# Minibinder mutations against a Cytophagales adenylyl-sulfate kinase

Target sequence: MIPCVIWFIGLSGSGKTTLSNALFEELSKKYPSMLLKKLDGDLLRNGLNNNLGFSLEDRNENIRRSAEVAKLFYETGFVVLASFITPTHQNQQLLTTIFQKTNTFTTTNLFKIFIDCPLKICEQRDVKGLYKKARTGEIKEFTGISSPFEKPLPNQVDLIIDSNQFTIQESIRLIMDKLEEKKLL

Starting binder: DDDDFDFDKLSREEAIKLIISFFEYIGGLDDEEAFLKRLAEFTLEELREKAKKLFDFLIENGPDDFRDFLR

Structure prediction before any mutation:
């Protein structure tokens, strides 16, 4: 497997972290010598990004710093599994721009996966009770409730996974097949 | 504090220690031993450059107390 950044996009509760963890396990078994790193917004907001809120400006800065961290790992030979909401088309464009500036022309080592889960389903799952708190106003600027989520356009991601239609195992097979098609395996 | 980090004078061991510390700080490391084997593939000059790049990133983006972490 070639070093790259695999970036999962989706709402809170969409299953992006679950799929990232499952992919981590699959790759660890197939490539036991590969350096693998998982990154997610919760991890970074407890450390490097602990001074960022959820305003549009802070969400842009969160993506910028997180993409730069992923690049630093990637440049050292890691396959990076990144799980970030990446809520707006502006955030999604910024992510692409940051990786294009590193890659000097033809190939990006950024593989983008949209975990497509309807807001209703994410809210019904309500992992950690965050949607309930957002609906009562306890949490402000919550993506999907009081802050926008703009679905990635199909031509702006490498794979779209309907997390309602596919099991974890089926989703991992789809990801692995697409990575092979892109010659990252 | 910039005087404390002359990257052109780092030994190989010092550069590796800083790189590990910086990666632990920015995102954590799951397998330090495997990472050390990867770092052994870099020249001293590449390690010094990598350490400086990580330092510059953390100065620009890290919390105010980052300098205390290095000491």
């Amino acid at each position: 497997m070639i070093p790259c950044v695999i970036w999962f996009i989706g709402l809170s509760g969409s299953g992006k972290t679950t799929l990232s963890n499952a992919l981590f396990e699959e790759l660890s078994k197939k490539y036991p010598s590969m350096l693998l790193k998982k990154l997610d917004g919760d991890l970074l907001r407890n450390g490097l990004n602990n001074n960022l809120g959820f305003s549009l400006e802070d969400r842009n800065e969160n993506i910028r710093r997180s993409a730069e961290v992923a690049k630093l790992f990637y440049e050292t030979g890691f396959v990076v599994l990144a799980s970030f909401i990446t809520p707006t088309h502006q955030n999604q464009q910024l992510l692409t721009t940051i990786f294009q500036k590193t890659n000097t022309f033809t190939t990006t080592n950024l593989f983008k996966i949209f975990i497509d889960c309807p807001l209703k389903i994410c809210e019904q799952r309500d992992v950690k009770g965050l949607y309930k708190k957002a609906r009562t106003g306890e949490i402000k600027e919550f993506t999907g409730i009081s802050s926008p989520f703009e679905k990635p356009l199909p031509n702006q991601v490498d794979l779209i996974i309907d997390s309602n239609q596919f099991t974890i195992q089926e989703s991992i097979r789809l990801i692995m097949d697409k990575l092979e098609e892109k010659k990252l395996l | 504090d910039d005087d404390d980090f002359d990257f052109d004078k780092l030994s190989r061991e010092e550069a590796i220690k800083l790189i590990i510390s910086f990666f632990e700080y920015i995102g954590g490391l799951d397998d330090e031993e495997a990472f050390l084997k990867r770092l052994a593939e870099f020249t001293l000059e590449e390690l010094r450059e990598k350490a400086k790049k990580l330092f510059d990133f953390l100065i620009e983006n890290g919390p105010d107390d980052f300098r205390d972490f290095l000491r």

All structures were modeled, and every binding outcome is a prediction drawn from those models rather than a measurement.

## Tyrosine in place of Arg38, leucine in place of Phe42 and Lys53, glutamate in place of Leu58

This variant showed poorer predicted binding than the starting binder, which remained the reference. In helix 3, Leu53 lost both the packing against target Leu72 and the salt bridge to target Glu75, a plausible cost. In helix 2, Tyr38 preserved arginine's contacts with target Leu35 and the Thr76 backbone. Positions 42 and 58 gave up only marginal contacts.

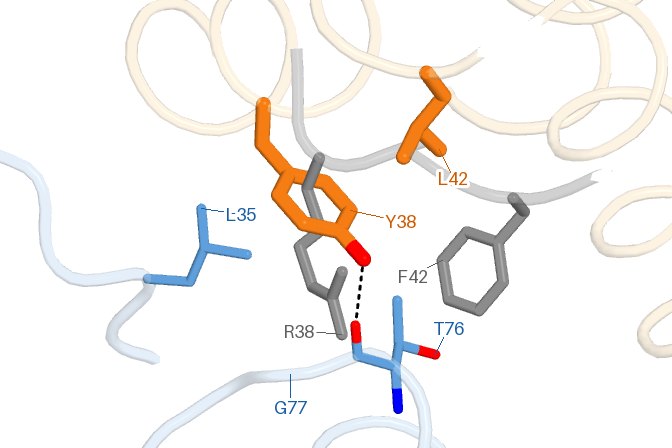
Tyrosine in place of Arg38 and leucine in place of Phe42 near target Leu35, Thr76 and Gly77, with old side chains gray, new ones orange and target residues blue. Each close-up shows one of several predicted models, with close polar atoms joined by dashes; the text goes by what most predictions agree on, which may be fewer bonds.

## Leucine in place of Lys53, alanine in place of Phe57

These mutations likely disfavored complex formation strongly and were dropped. The design could not be placed reliably on the target. Phe57, in helix 3, had covered target Leu48, Glu68, Val69 and Leu72. Removing that ring along with Lys53's charge probably left the helix poorly anchored.

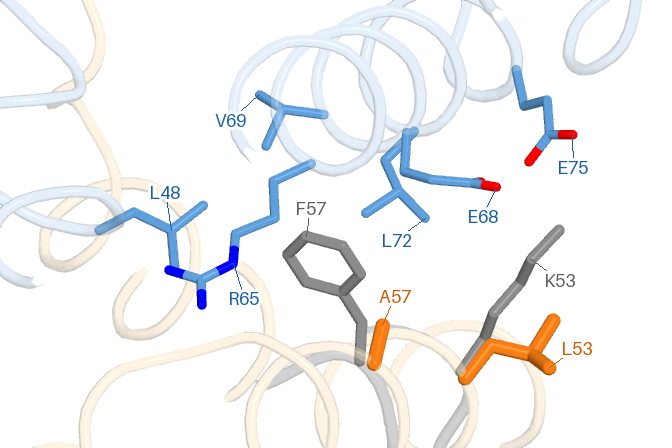
Alanine in place of Phe57 and leucine in place of Lys53, overlaid on the earlier pose near target Leu48, Glu68, Val69, Leu72 and Glu75.

## Tyrosine in place of Leu39, lysine in place of Asn61

With this pair, the binder likely ranked far below the reference, which was kept. Lys61, in helix 3, traded a hydrogen bond to target Arg64 for a salt bridge to Glu68. Tyr39, in helix 2, reached target Leu35 and the Thr76 backbone. However, the binder shifted, pulling its Phe23 off target Leu72 and Thr76, and its Phe35 off Thr76. The lost aromatic packing may have outweighed the new bonds.

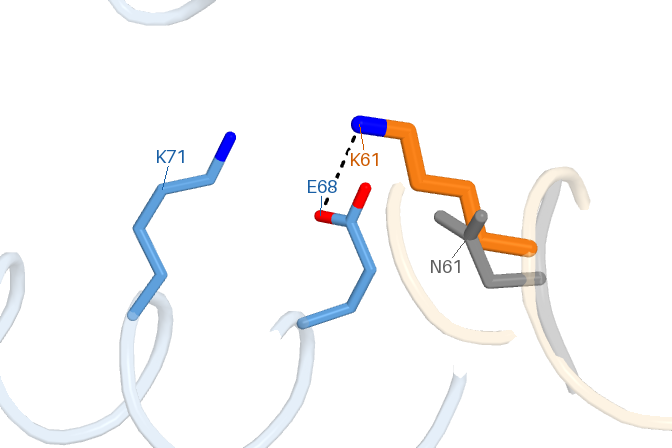
Lysine in place of Asn61 near target Glu68 and Lys71, with the old binder overlaid on the new pose.

## Valine in place of Leu18, alanine in place of Gly27 and Leu54, asparagine in place of Asp31

These mutations left predicted binding about equally good and were not retained. Ala27, in the loop after helix 1, kept the backbone hydrogen bond to target Lys37 and added packing against Phe73. Ala54 only grazed target Leu72, where leucine had packed, so gain and loss may have canceled. Val18 and Asn31 made little or no contact.

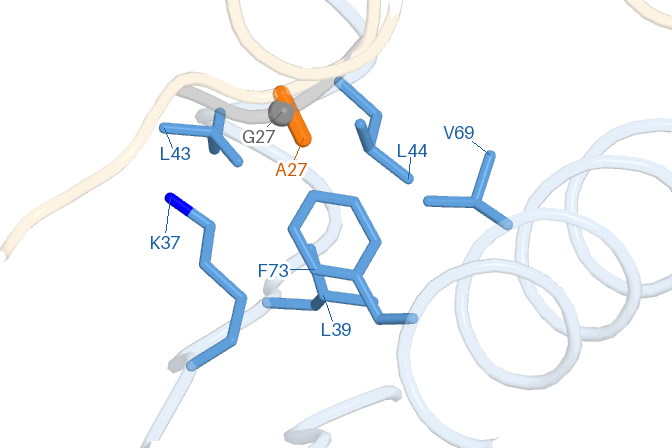
Alanine in place of Gly27 near target Lys37, Val69 and Phe73.

## Leucine in place of Ile26, alanine in place of Gly27

The Leu26/Ala27 variant showed better predicted binding and became the reference. Ala27 again set its methyl group against target Phe73 while holding Lys37, this time with the binder's Leu54 intact. In helix 1, Leu26 exchanged isoleucine's packing on target Val69 and Phe73 for light contact with Leu44, Leu48, Val69 and Leu72. The binder's Pro63 also reached target Leu48. The pair may have fitted this hydrophobic surface better, though neither mutation was tested alone.

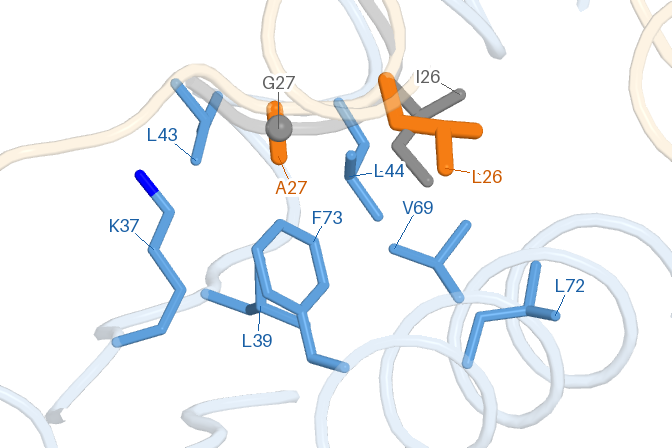
Leucine in place of Ile26 and alanine in place of Gly27 near target Lys37, Leu44, Val69, Leu72 and Phe73.

## Serine in place of Asp2, histidine in place of Arg38

These mutations likely left complex formation essentially unaffected and were set aside. Position 2 had no lasting target contact. His38 still packed against target Leu35, while its hydrogen bond moved from the backbone of target Gly77 to that of Thr76, suggesting arginine was not essential.

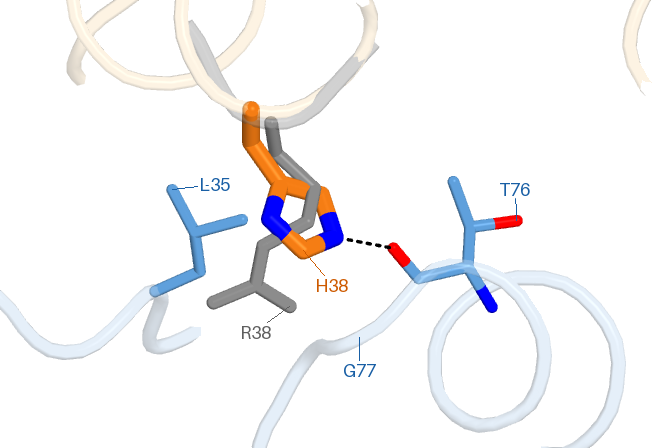
Histidine in place of Arg38 near target Leu35, Thr76 and Gly77.

## Threonine in place of Leu39, tyrosine in place of Phe57

With Thr39 and Tyr57, the binder likely ranked below the reference, which stood. Tyr57 retained target Leu48, Glu68 and Leu72 but lost Val69, perhaps because a hydroxyl suited that nonpolar spot poorly. Thr39 lost a faint contact with target Thr76.

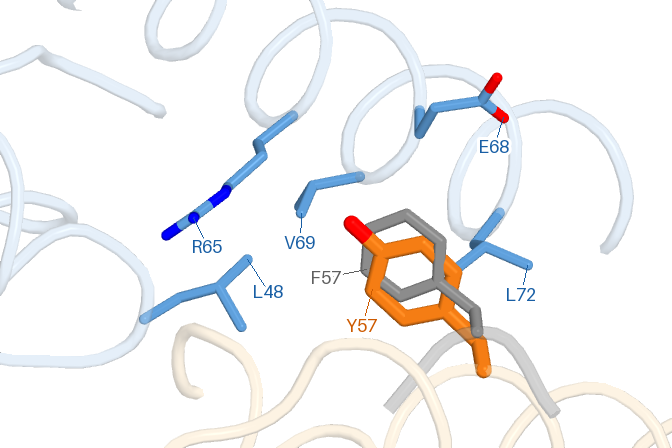
Tyrosine in place of Phe57 near target Leu48, Glu68, Val69 and Leu72.

## Arginine in place of Lys53, leucine in place of Phe57

This pair left a much weaker predicted binder and was discarded. The smaller Leu57 only brushed the four target residues the ring had covered. Arg53 kept its contacts with target Leu72 and Glu75 but approached the positively charged Lys71. Looser packing and repulsion could both have contributed.

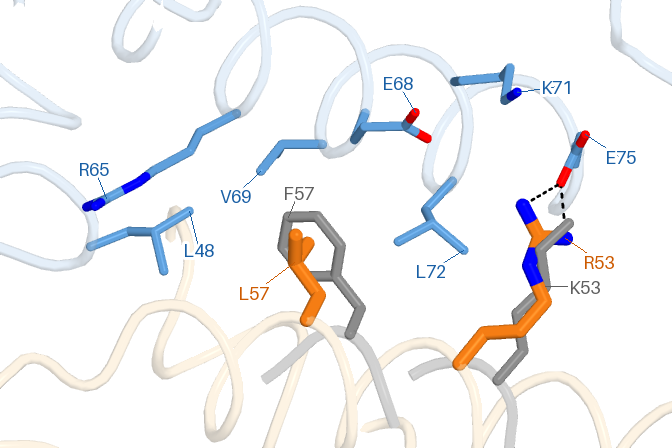
Arginine in place of Lys53 and leucine in place of Phe57 near target Leu48, Val69, Lys71, Leu72 and Glu75.

## Tyrosine in place of Phe23 and Ala27

The double-tyrosine variant showed much poorer predicted binding and was not kept. In helix 1, Tyr23 preserved packing on target Leu72, Phe73 and Thr76, adding hydrogen bonds to Thr76 and the Leu72 backbone. Tyr27 left target Phe73 for Leu43, Leu44 and Gly47, and hydrogen-bonded to the Leu48 backbone. These contacts did not explain the decline, though a large ring may have strained the binder's loop.

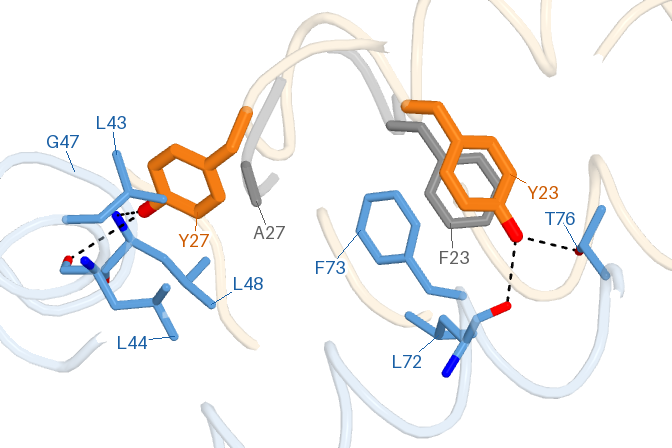
Tyrosine in place of Phe23 and Ala27 near target Leu43, Leu44, Leu48, Leu72, Phe73 and Thr76.

## Glutamine in place of Lys53, leucine in place of Phe57

These mutations likely disfavored complex formation strongly, so the reference stayed. Neutral Gln53 packed against target Leu72 without a salt bridge to Glu75, and Leu57 again made only glancing contacts. A large predicted loss with either arginine or glutamine at position 53 pointed toward the missing Phe57 ring as a shared cause.

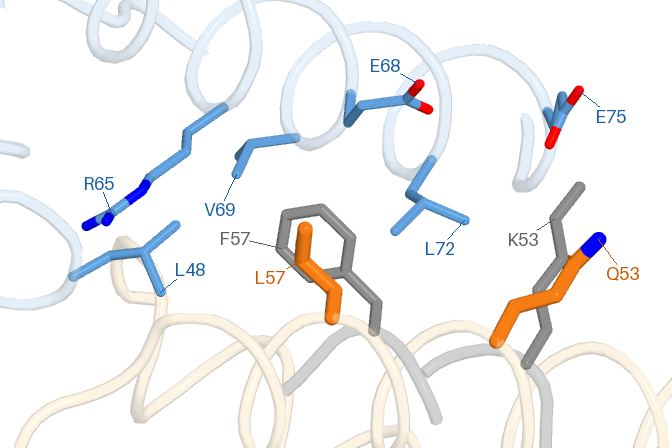
Glutamine in place of Lys53 and leucine in place of Phe57 near target Leu48, Val69, Leu72 and Glu75.

## Isoleucine in place of Ala27, leucine in place of Phe35, arginine in place of Phe42, valine in place of Leu54

With these mutations, the binder likely ranked far below the reference, and none was retained. Ile27 packed against target Lys37, Leu39, Leu44 and Phe73 but lost the backbone hydrogen bond. In helix 2, the binder's Leu35 kept target Phe78 but lost target Leu35 and Thr76. Arg42 and Val54 loosened contact with target Thr76 and Leu72, respectively. The losses may have accumulated.

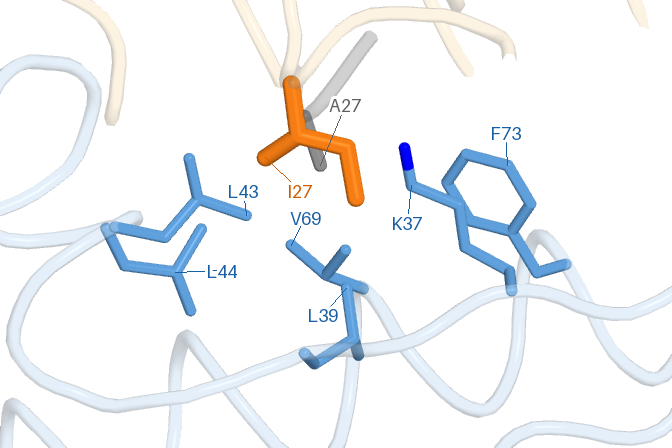
Isoleucine in place of Ala27 near target Lys37, Leu39, Leu44 and Phe73.

## Tyrosine in place of Phe35, isoleucine in place of Leu39

These helix 2 mutations left a much weaker predicted binder and were dropped. Tyr35 still packed against target Leu35, Thr76 and Phe78, and Ile39 lost only a slight contact with Thr76. The contacts offered little explanation, though burying a hydroxyl or disturbing the helix could have been costly.

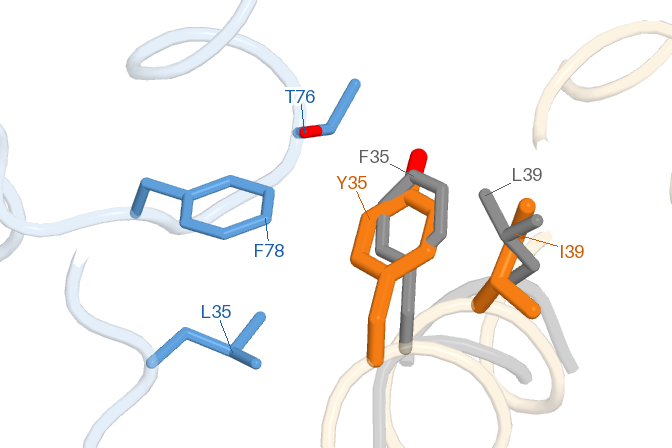
Tyrosine in place of Phe35 and isoleucine in place of Leu39 near target Leu35, Thr76 and Phe78.

## Valine in place of Phe23, isoleucine in place of Leu29, tyrosine in place of Phe35, glutamate in place of Lys53

This variant showed much poorer predicted binding and was discarded. Val23 reached only target Phe73, Ile29 in the loop lost target Phe78, and Tyr35 lost target Leu35. Glu53 put a negative charge beside target Glu75, presumably turning attraction into repulsion. No single mutation could be blamed.

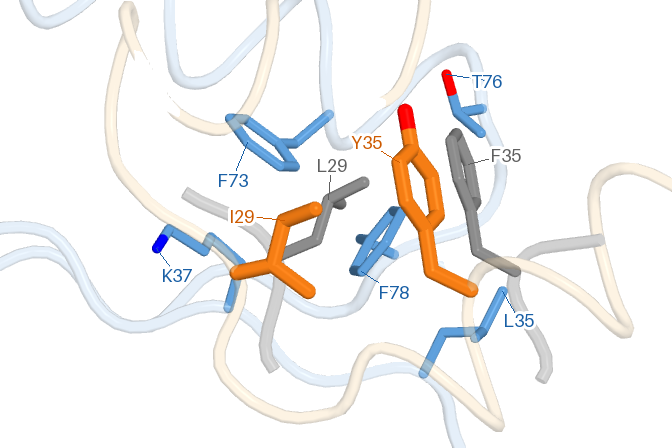
Tyrosine in place of Phe35 and isoleucine in place of Leu29 near target Leu35, Lys37, Thr76 and Phe78.

## Asparagine in place of Phe23, phenylalanine in place of Leu39

This pair likely disfavored complex formation strongly and was not kept. Asn23 retained target Phe73 but lost Leu72 and Thr76, and was probably too small and polar for that patch. Phe39 packed against target Thr76, while the binder's Phe42 lost that contact.

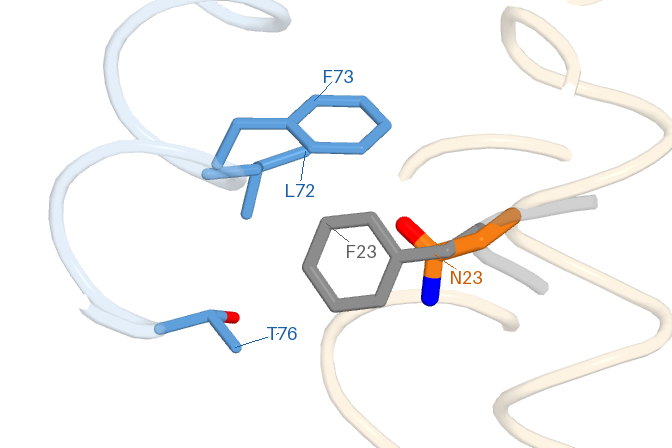
Asparagine in place of Phe23 near target Leu72, Phe73 and Thr76.

## Leucine in place of Phe22 and Tyr25, tyrosine in place of Phe23, methionine in place of Ala34

With these mutations, the binder likely ranked above the reference and replaced it. Tyr23 packed against target Leu72 and Phe73 and hydrogen-bonded to Thr76 and the Leu72 backbone. Met34, in helix 2, packed against target Ser33 and Leu35, where alanine had only grazed Leu35. Leu22 and Leu25 made no lasting contact, but the neighboring Leu26 settled onto target Val69, Leu72 and Phe73. Credit could not be divided, although the result implicated Tyr27 in the earlier double-tyrosine decline.

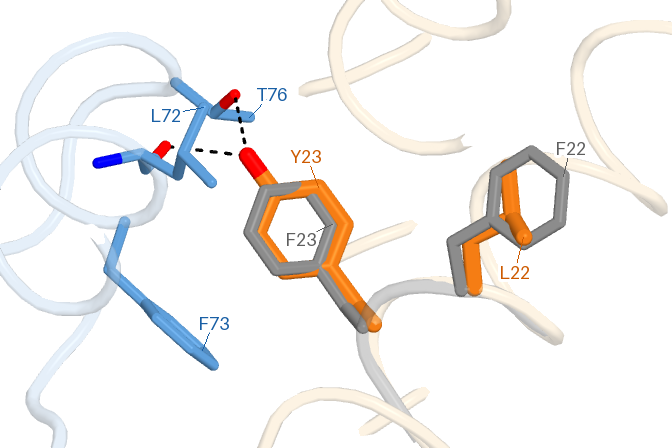
Tyrosine in place of Phe23 and leucine in place of Phe22, shown with target Leu72, Phe73 and Thr76.

## The final design

The best predicted binder carried Leu22, Tyr23, Leu25, Leu26, Ala27 and Met34. It ranked above the start and had a confidently modeled interface.

Final sequence: DDDDFDFDKLSREEAIKLIISLYELLAGLDDEEMFLKRLAEFTLEELREKAKKLFDFLIENGPDDFRDFLR

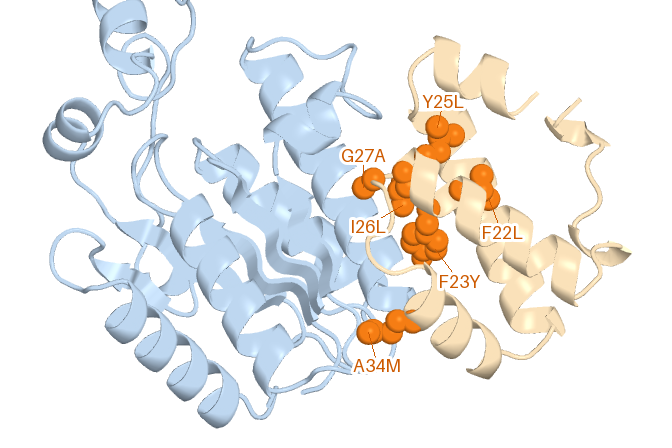
The final complex, with the target pale blue, the binder pale orange and side chains that differ from the start as orange spheres.

## What the predictions favored

The predictions favored aromatic coverage of the target's hydrophobic surface: binder Phe57 over Leu48, Val69 and Leu72, tyrosine or phenylalanine at binder position 23 over Leu72 and Phe73, and binder Phe35 against Leu35, Thr76 and Phe78. The binder's Leu26, Met34 and Leu54 supplied aliphatic packing around them.

At the edges, the models favored a small alanine at binder position 27, its backbone bonded to target Lys37, and lysine at 53 opposite target Glu75. Position 38 accepted arginine or histidine, each bonded to the target backbone.

Designs fared worse with smaller side chains at binder positions 23, 35 or 57, tyrosine at 35 or 57, bulk at 27, or any tested replacement of Leu39 or Lys53. Because mutations always came in groups, these cautions remained inferences.